Scientist: What is the target, and where does the binder sit on it?

Colleague: It is large ribosomal subunit protein uL11 from Rickettsia massiliae. The site spans helices and adjoining loops, mixing charged and hydrophobic side chains. Every structure and outcome here is a prediction, with no binding measurements behind it.

Scientist: The binder is an antibody Fv, numbered sequentially along each chain.

Target sequence: MSQKAIKGYINLIIPATGATPAPPIGPALGQRKVNIAAFCKDFNDATQGMEKGIPLPTVITVYEDSSFSFKIKTPPASYFLKKYAKITKGSSATKKEAVVGKVTMDDCCEIAKLKMPDLNTKNIEAATKIICGSAASMGLEVVGN

Starting design: VH: QVQLQQSGPELVRPGASVKMSCKASGYPFALYFMHWVKQRPGQALEWIGMINPFEGVSTLNQKFRGKATLNVDKSSNTAYMQLSSLTSEDSAVYYCARLKRRGSYWGQGTTLTVSS VL: DIQMTQSPASLSASVGETVTITCRASENIDDDLTWYQQKQGKSPQLLVYNADDLEEGVPSRFSGSGSGTQFSLKINSLQPEDFGGYFCQHRDTLPITFGGGTKLEVK

Predicted starting complex, target first:
């Protein structure tokens, strides 16, 4: 029994159903001699059935024979947080570039559950704190329910 | 491994409502639309609609507006369909399915019998 | 709505024969054609997607072809397990519609 030797990994964020040979996919895969068109087709076929445009962190494994496999991870915490956020601004703030908003602790917990497979912890309380940290980094206030 | 486990058979009277479930595992439930399909003997399958499990927003086939209501519970990875004002025309096998180009998967089906 | 016309509705064949099932769409659907197998009392199983792409684990005796409005599923050298129901589907345009099905029977 032999398995393919891994030559390396390529990490990209690719929108659901939106893989194209354009940068960053084409250059990243081309440098490693990976079949760009095959990857785009496989990724788009695998993500057809999702809402278009969801940002998907993708780990591409490149093998010594230039074949590939890939794993699609859950969307970034920021994607989920933007969906849950409630904007808190006065009428004069509608032109501000930064979004100021709120999420609840329950929202963060729900997001933590969704992202648990990709987090380095199995403890929901620790995972929720990670999501709360991401919310704070985006300028979101974490409030009670 | 993808699994879609549907609730058991239902025997109901005309005019009643029924709610059936579809519990998903083996894939990120909240990220893929869940579809519902009706199968009656001697007829082509009919698409009832789909639901985005993350947002809970559904899209129904016009034929089933007012008949079917789709819901999800993200915390239990379960989709639900309610059928209302049942008639004998609603007797069928109902499937939940994750419909995709590659890797479409169907539940085992729920048989609904509407009988006086 | 896109109508999917599948033929024949019923087909009898012997083990070892080659059969072809056709599906016609009422308007252009490019390669958006999926083939399923459905045995009596069972859920549909994916065979072919994108008109001619074989799902992983499906025997190579199955093949799909076509584009636009005319599509075919070919089964070479029928095996006993191949008897049952077959139907086509498109999915990129809502509502999703299905062919009327083909019952493939031994004899």
């Amino acid at each position: 029994m032999s398995q393919k030797a891994i030559k390396g990994y390529i990490n990209l964020i690719i929108p659901a159903t939106g893989a194209t040979p354009a940068p960053p996919i084409g250059p990243a895969l081309g440098q490693r001699k990976v079949n760009i068109a095959a990857f785009c087709k496989d990724f788009n076929d695998a993500t057809q059935g999702m809402e278009k445009g969801i940002p998907l962190p993708t780990v591409i494994t490149v093998y010594e024979d230039s074949s590939f496999s890939f794993k699609i991870k859950t969307p970034p915490a920021s994607y989920f947080l933007k969906k849950y956020a409630k904007i808190t601004k006065g009428s004069s703030a509608t032109k501000k570039e930064a979004v100021v908003g709120k999420v609840t602790m329950d929202d963060c917990c729900e997001i933590a559950k969704l992202k648990m497979p990709d987090l380095n912890t199995k403890n929901i309380e620790a995972a929720t704190k990670i999501i709360c940290g991401s919310a704070a980094s985006m300028g979101l206030e974490v409030v009670g329910n | 491994q993808v699994q879609l486990q549907q609730s058991g058979p239902e025997l109901v009277r005309p005019g009643a409502s029924v709610k059936m479930s579809c519990k998903a595992s083996g894939y990120p439930f909240a990220l893929y639309f869940m579809h519902w399909v009706k199968q009656r003997p001697g007829q082509a399958l009919e698409w009832i609609g789909m639901i985005n499990p993350f947002e809970g927003v559904s899209t129904l086939n016009q034929k089933f507006r007012g008949k079917a209501t789709l819901n999800v519970d993200k915390s239990s990875n379960t989709a639900y369909m309610q059928l209302s004002s049942l008639t004998s025309e609603d007797s069928a096998v109902y499937y939940c399915a994750r419909l995709k180009r590659r890797g479409s998967y169907w539940g085992q089906g729920t048989t609904l019998t509407v009988s006086s | 709505d896109i109508q999917m016309t599948q033929s024949p509705a019923s087909l009898s064949a012997s083990v070892g024969e080659t059969v072809t099932i056709t599906c016609r769409a009422s308007e252009n659907i490019d390669d958006d054609l999926t083939w399923y197998q459905q045995k009596q009392g069972k859920s549909p199983q994916l065979l072919v997607y994108n008109a001619d792409d074989l799902e992983e684990g499906v025997p190579s005796r199955f093949s799909g072809s076509g584009s636009g409005t005319q599509f075919s599923l070919k089964i070479n050298s029928l095996q006993p397990e191949d008897f049952g129901g077959y139907f086509c589907q498109h999915r990129d345009t809502l509502p999703i519609t299905f062919g009327g099905g083909t019952k493939l029977e031994v004899k």

Is a mutant with VH L31K, Y32Q and L99Y predicted to out-bind the starting design?

Colleague: No, it falls short. In CDR-H1, L31 rests against target M50, P75 and F80, while Y32 covers G49 and M50 and hydrogen-bonds to the A46 backbone. L99, in CDR-H3, only grazes G49. The mutant has no reliable pose. Polar side chains may suit that greasy patch poorly, but no mutation can be singled out. The starting design remains the parent.

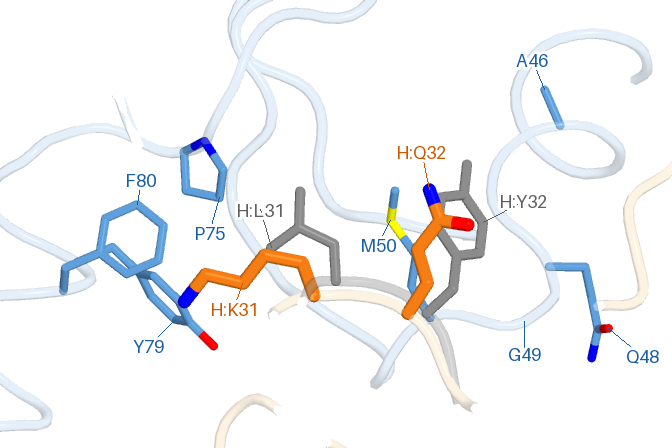
VH L31K and Y32Q are laid onto the starting pose near target M50, P75 and F80, with old side chains gray, new ones orange and target residues blue. Throughout, dashed lines are the polar contacts of just the one model drawn; some don't hold up in repeat predictions, and the text doesn't count them.

Scientist: Describe the change in predicted affinity from VH F33I and K100Y with VL D53E.

Colleague: Predicted affinity falls. In the parent, CDR-H1 F33 lies on target M50 and makes a backbone hydrogen bond with G49. CDR-H3 K100 bonds to the A46 backbone and touches Q48, and CDR-L2 D53 forms a salt bridge with K41. The mutant's placement is too uncertain to show which change hurts, and all three are dropped.

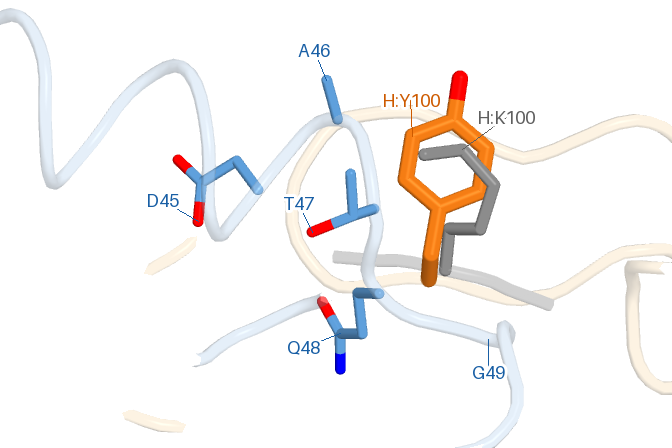
VH K100Y is shown with target residues D45 through G49.

Scientist: Is the target expected to be bound less tightly after VH K100Q alone?

Colleague: No, more tightly. Glutamine keeps both the bond to the target A46 backbone and the contact with Q48, while VH Y32 loses its own bond to A46. The contacts don't explain the gain. Perhaps a neutral amide is cheaper to bury than a lysine with no acidic partner. This mutant becomes the parent.

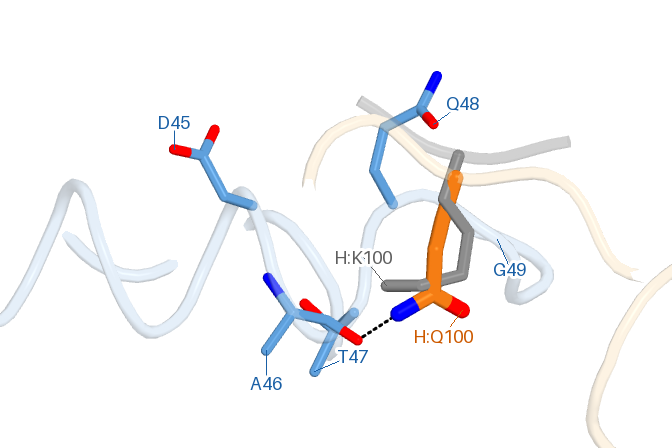
VH K100Q is shown beside target A46, Q48 and their neighbors.

Scientist: What would you anticipate for binding from VH R102Y with VL R91K and D92V?

Colleague: A large predicted decline. CDR-H3 R102 forms a salt bridge with target D42 and leans on D45, while R91 and D92 in CDR-L3 both hydrogen-bond to Q48. Tyrosine cannot supply the charge, nor valine a side-chain hydrogen bond. Those losses may contribute, but no dependable pose emerges to tell. The parent stays.

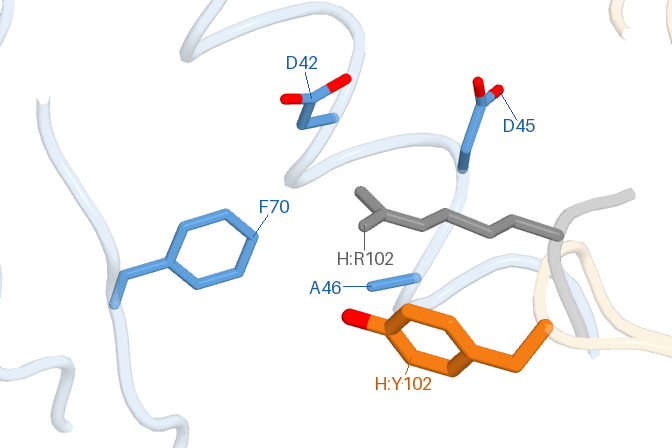
VH R102Y is shown with target D42, D45, A46 and F70.

Scientist: How would modelled binding shift with VH Y32L?

Colleague: It would likely weaken. Leucine touches target G49 and M50 just as tyrosine does, so the partners alone give no reason. A flat aromatic ring may cover the exposed backbone at glycine better than a branched side chain. Tyrosine stays.

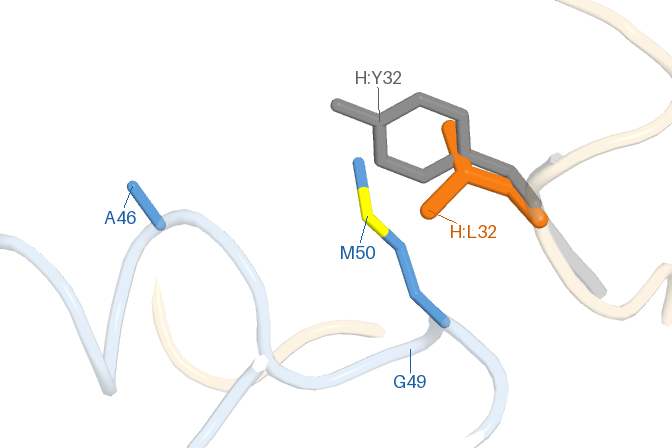
VH Y32L is shown with target A46, G49 and M50.

Scientist: True or false: VH A30V and F33Y with VL R91L would cost some predicted binding.

Colleague: False; it is predicted to gain. In CDR-H1, A30 hardly reaches target L114, whereas the larger valine settles against it. Y33 keeps phenylalanine's backbone bond with G49 and its contacts with M50 and E51. VL L91 gives up arginine's hydrogen bond to Q48 but still lies against it, and VH R101 moves from Q48 to D45. Added hydrophobic contact is a plausible cause, though the credit can't be divided. All three carry forward.

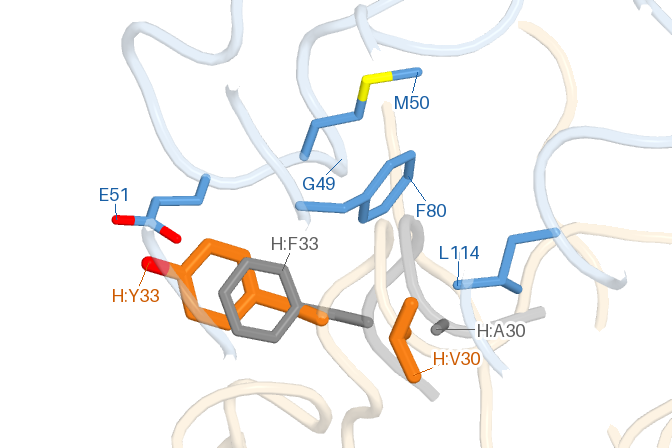
VH F33Y and A30V are shown with target G49, M50, E51, F80 and L114.

Scientist: Can VH L31P out-bind this new parent in the predictions?

Colleague: No, it falls far short. Leucine sits on target P75 and F80. Proline keeps P75 and reaches M50 and I54, but leaves F80. VH V30 and F54 pick up F80, and VH Q100 loses Q48. More contacts need not mean a better fit: proline lacks leucine's reach and constrains the backbone, which may distort CDR-H1. Leucine stays.

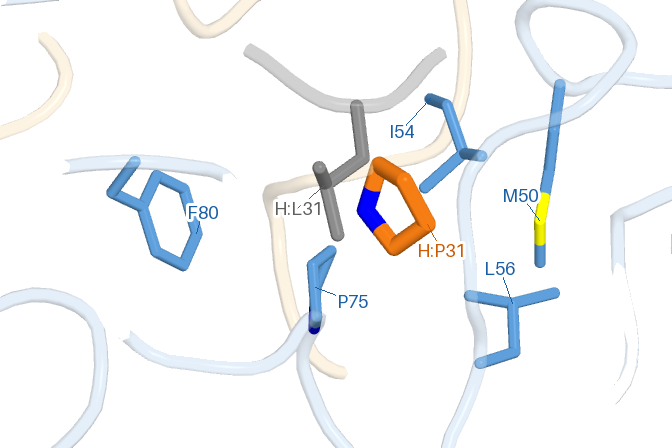
VH L31P is shown among target M50, I54, L56, P75 and F80.

Scientist: What happens to predicted affinity with VH Y32F?

Colleague: It holds steady. Phenylalanine covers the same target residues, G49 and M50, and VH F54 gains contact with F80. Set beside the leucine result, this suggests that the ring matters and the hydroxyl is dispensable. The parent keeps tyrosine.

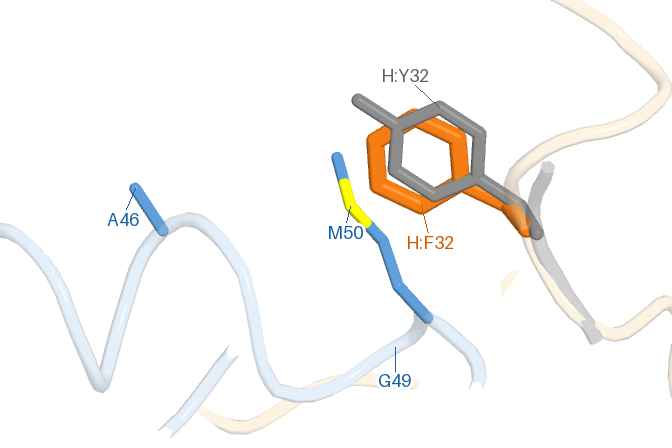
VH Y32F is shown with target A46, G49 and M50.

Scientist: Will modelled binding be less tight after VL D92E?

Colleague: No, about equally tight. In this parent the aspartate only brushes target Q48, and the longer glutamate finds no lasting contact. The charge is the same, and there seems little to lose here. The mutation is not kept.

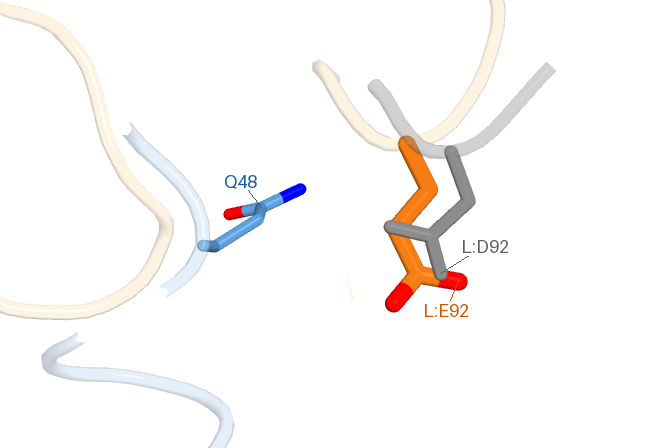
VL D92E is shown with target Q48.

Scientist: If the binder took on VH V30I, E55Y and R102K, what would you expect for binding?

Colleague: A predicted decline. I30 adds target F80 to valine's contact with L114. K102 keeps arginine's contact with D45 and adds a backbone bond to it, plus a salt bridge with D42. In CDR-H2, however, Y55 replaces glutamate's salt bridge to K83 with a hydrogen bond and packing. Losing that charge pair could outweigh the additions, but the mutations aren't tested separately. None is kept.

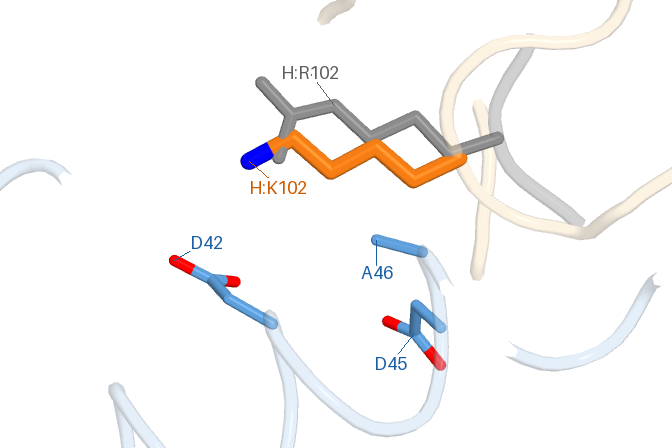
VH R102K is shown with target D42, D45 and A46.

Scientist: How does computed binding shift with VH Y33R?

Colleague: It probably doesn't shift. Arginine gives up the ring's packing on target M50 and E51, but lies against G49 and hydrogen-bonds to the backbones of Q48 and M50. The backbone bond with G49 survives. New polar bonds may roughly repay the lost packing. Tyrosine stays.

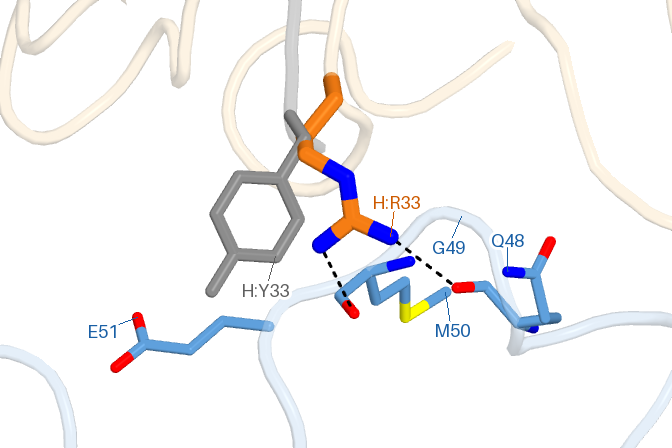
VH Y33R is shown with target Q48, G49, M50 and E51.

Scientist: True or false: VL D53T would cost some predicted binding.

Colleague: False; predicted binding is retained. The starting design's salt bridge to target K41 is only a glancing contact in this parent, and threonine makes no persistent contact. The charge apparently contributes little here. The parent is unchanged.

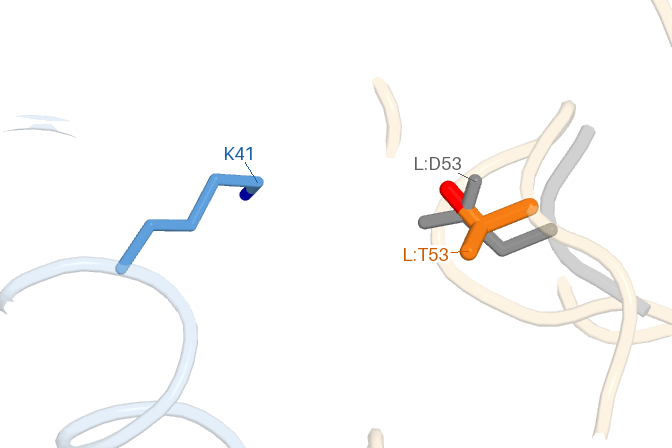
VL D53T is shown with target K41.

Scientist: Is the mutant with VH Y32F and F54M plus VL E55A predicted to out-bind the parent?

Colleague: Yes, it is. In CDR-H2, F54 lies on target K83 and Y84, and methionine keeps both while adding F80, perhaps because it can flex along the helix. F32 retains M50 but not G49. VH L31 regains M50, and VH Q100 gains a bond to the Q48 backbone. VL position 55, in CDR-L2, has no stable contact before or after. Since Y32F alone ties, the gain probably involves the other two mutations or the combination. This becomes the parent.

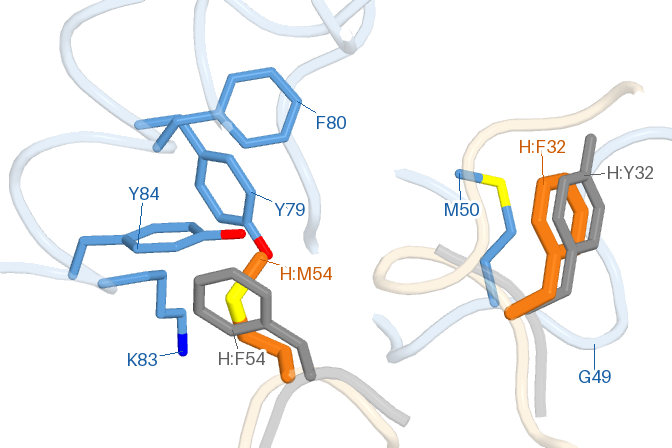
VH F54M and Y32F are shown with target G49, M50, Y79, F80, K83 and Y84.

Scientist: Describe the change in predicted affinity from VH P28D, L31Q and E55M.

Colleague: Predicted affinity falls steeply, and the binder adopts a different pose. CDR-H1 P28 just skims target L114, whereas D28 forms a salt bridge with K71. Q31 leaves leucine's M50, P75 and F80 patch for K71 and I72, bonding to the I72 backbone. M55 lands on P75 and F80 in place of glutamate's salt bridge with K83. Removing a hydrophobic anchor and a charge pair together may unseat the original pose. The parent stays.

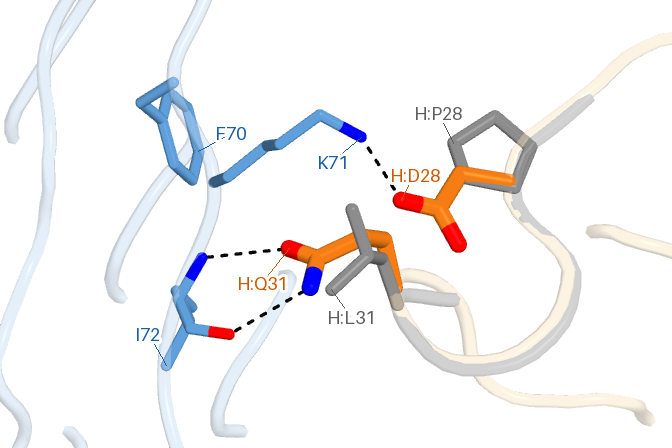
VH L31Q and P28D are shown with target F70, K71 and I72, with the old binder laid onto the new pose.

Scientist: Which design comes out best overall?

Colleague: The one carrying VH A30V, Y32F, F33Y, F54M and K100Q with VL E55A and R91L. It is predicted to bind far better than the start, with a confidently modelled interface.

Final design: VH: QVQLQQSGPELVRPGASVKMSCKASGYPFVLFYMHWVKQRPGQALEWIGMINPMEGVSTLNQKFRGKATLNVDKSSNTAYMQLSSLTSEDSAVYYCARLQRRGSYWGQGTTLTVSS VL: DIQMTQSPASLSASVGETVTITCRASENIDDDLTWYQQKQGKSPQLLVYNADDLAEGVPSRFSGSGSGTQFSLKINSLQPEDFGGYFCQHLDTLPITFGGGTKLEVK

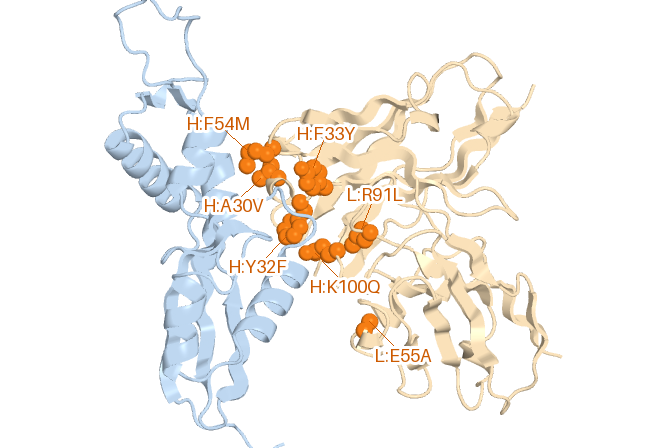
The whole final complex is shown with the target pale blue, the binder pale orange and the side chains that differ from the start as orange spheres.

Scientist: So what does this target want from a binder?

Colleague: The predictions favor hydrophobic cover for target M50, P75, F80, Y84 and L114. That means leucine at VH 31 and an aromatic ring at VH 32, supported by V30 and M54, though those two arrive only in combinations. Along target A46 to G49, they favor backbone hydrogen bonds from a neutral glutamine at VH 100 and from the main chain of VH 33, where tyrosine and arginine do about equally well.

Complementary charges surround that core in the final model: VH E55 meets target K83, VH R102 meets D42 and D45, and VL D31 meets K41. VL 53 and 92 tolerate the substitutions tried. The predictions argue against proline at VH 31 and leucine at VH 32. Less certainly, because the evidence comes from combined mutations, they disfavor polar residues at VH 31 and removing the charge at VH 55 or 102.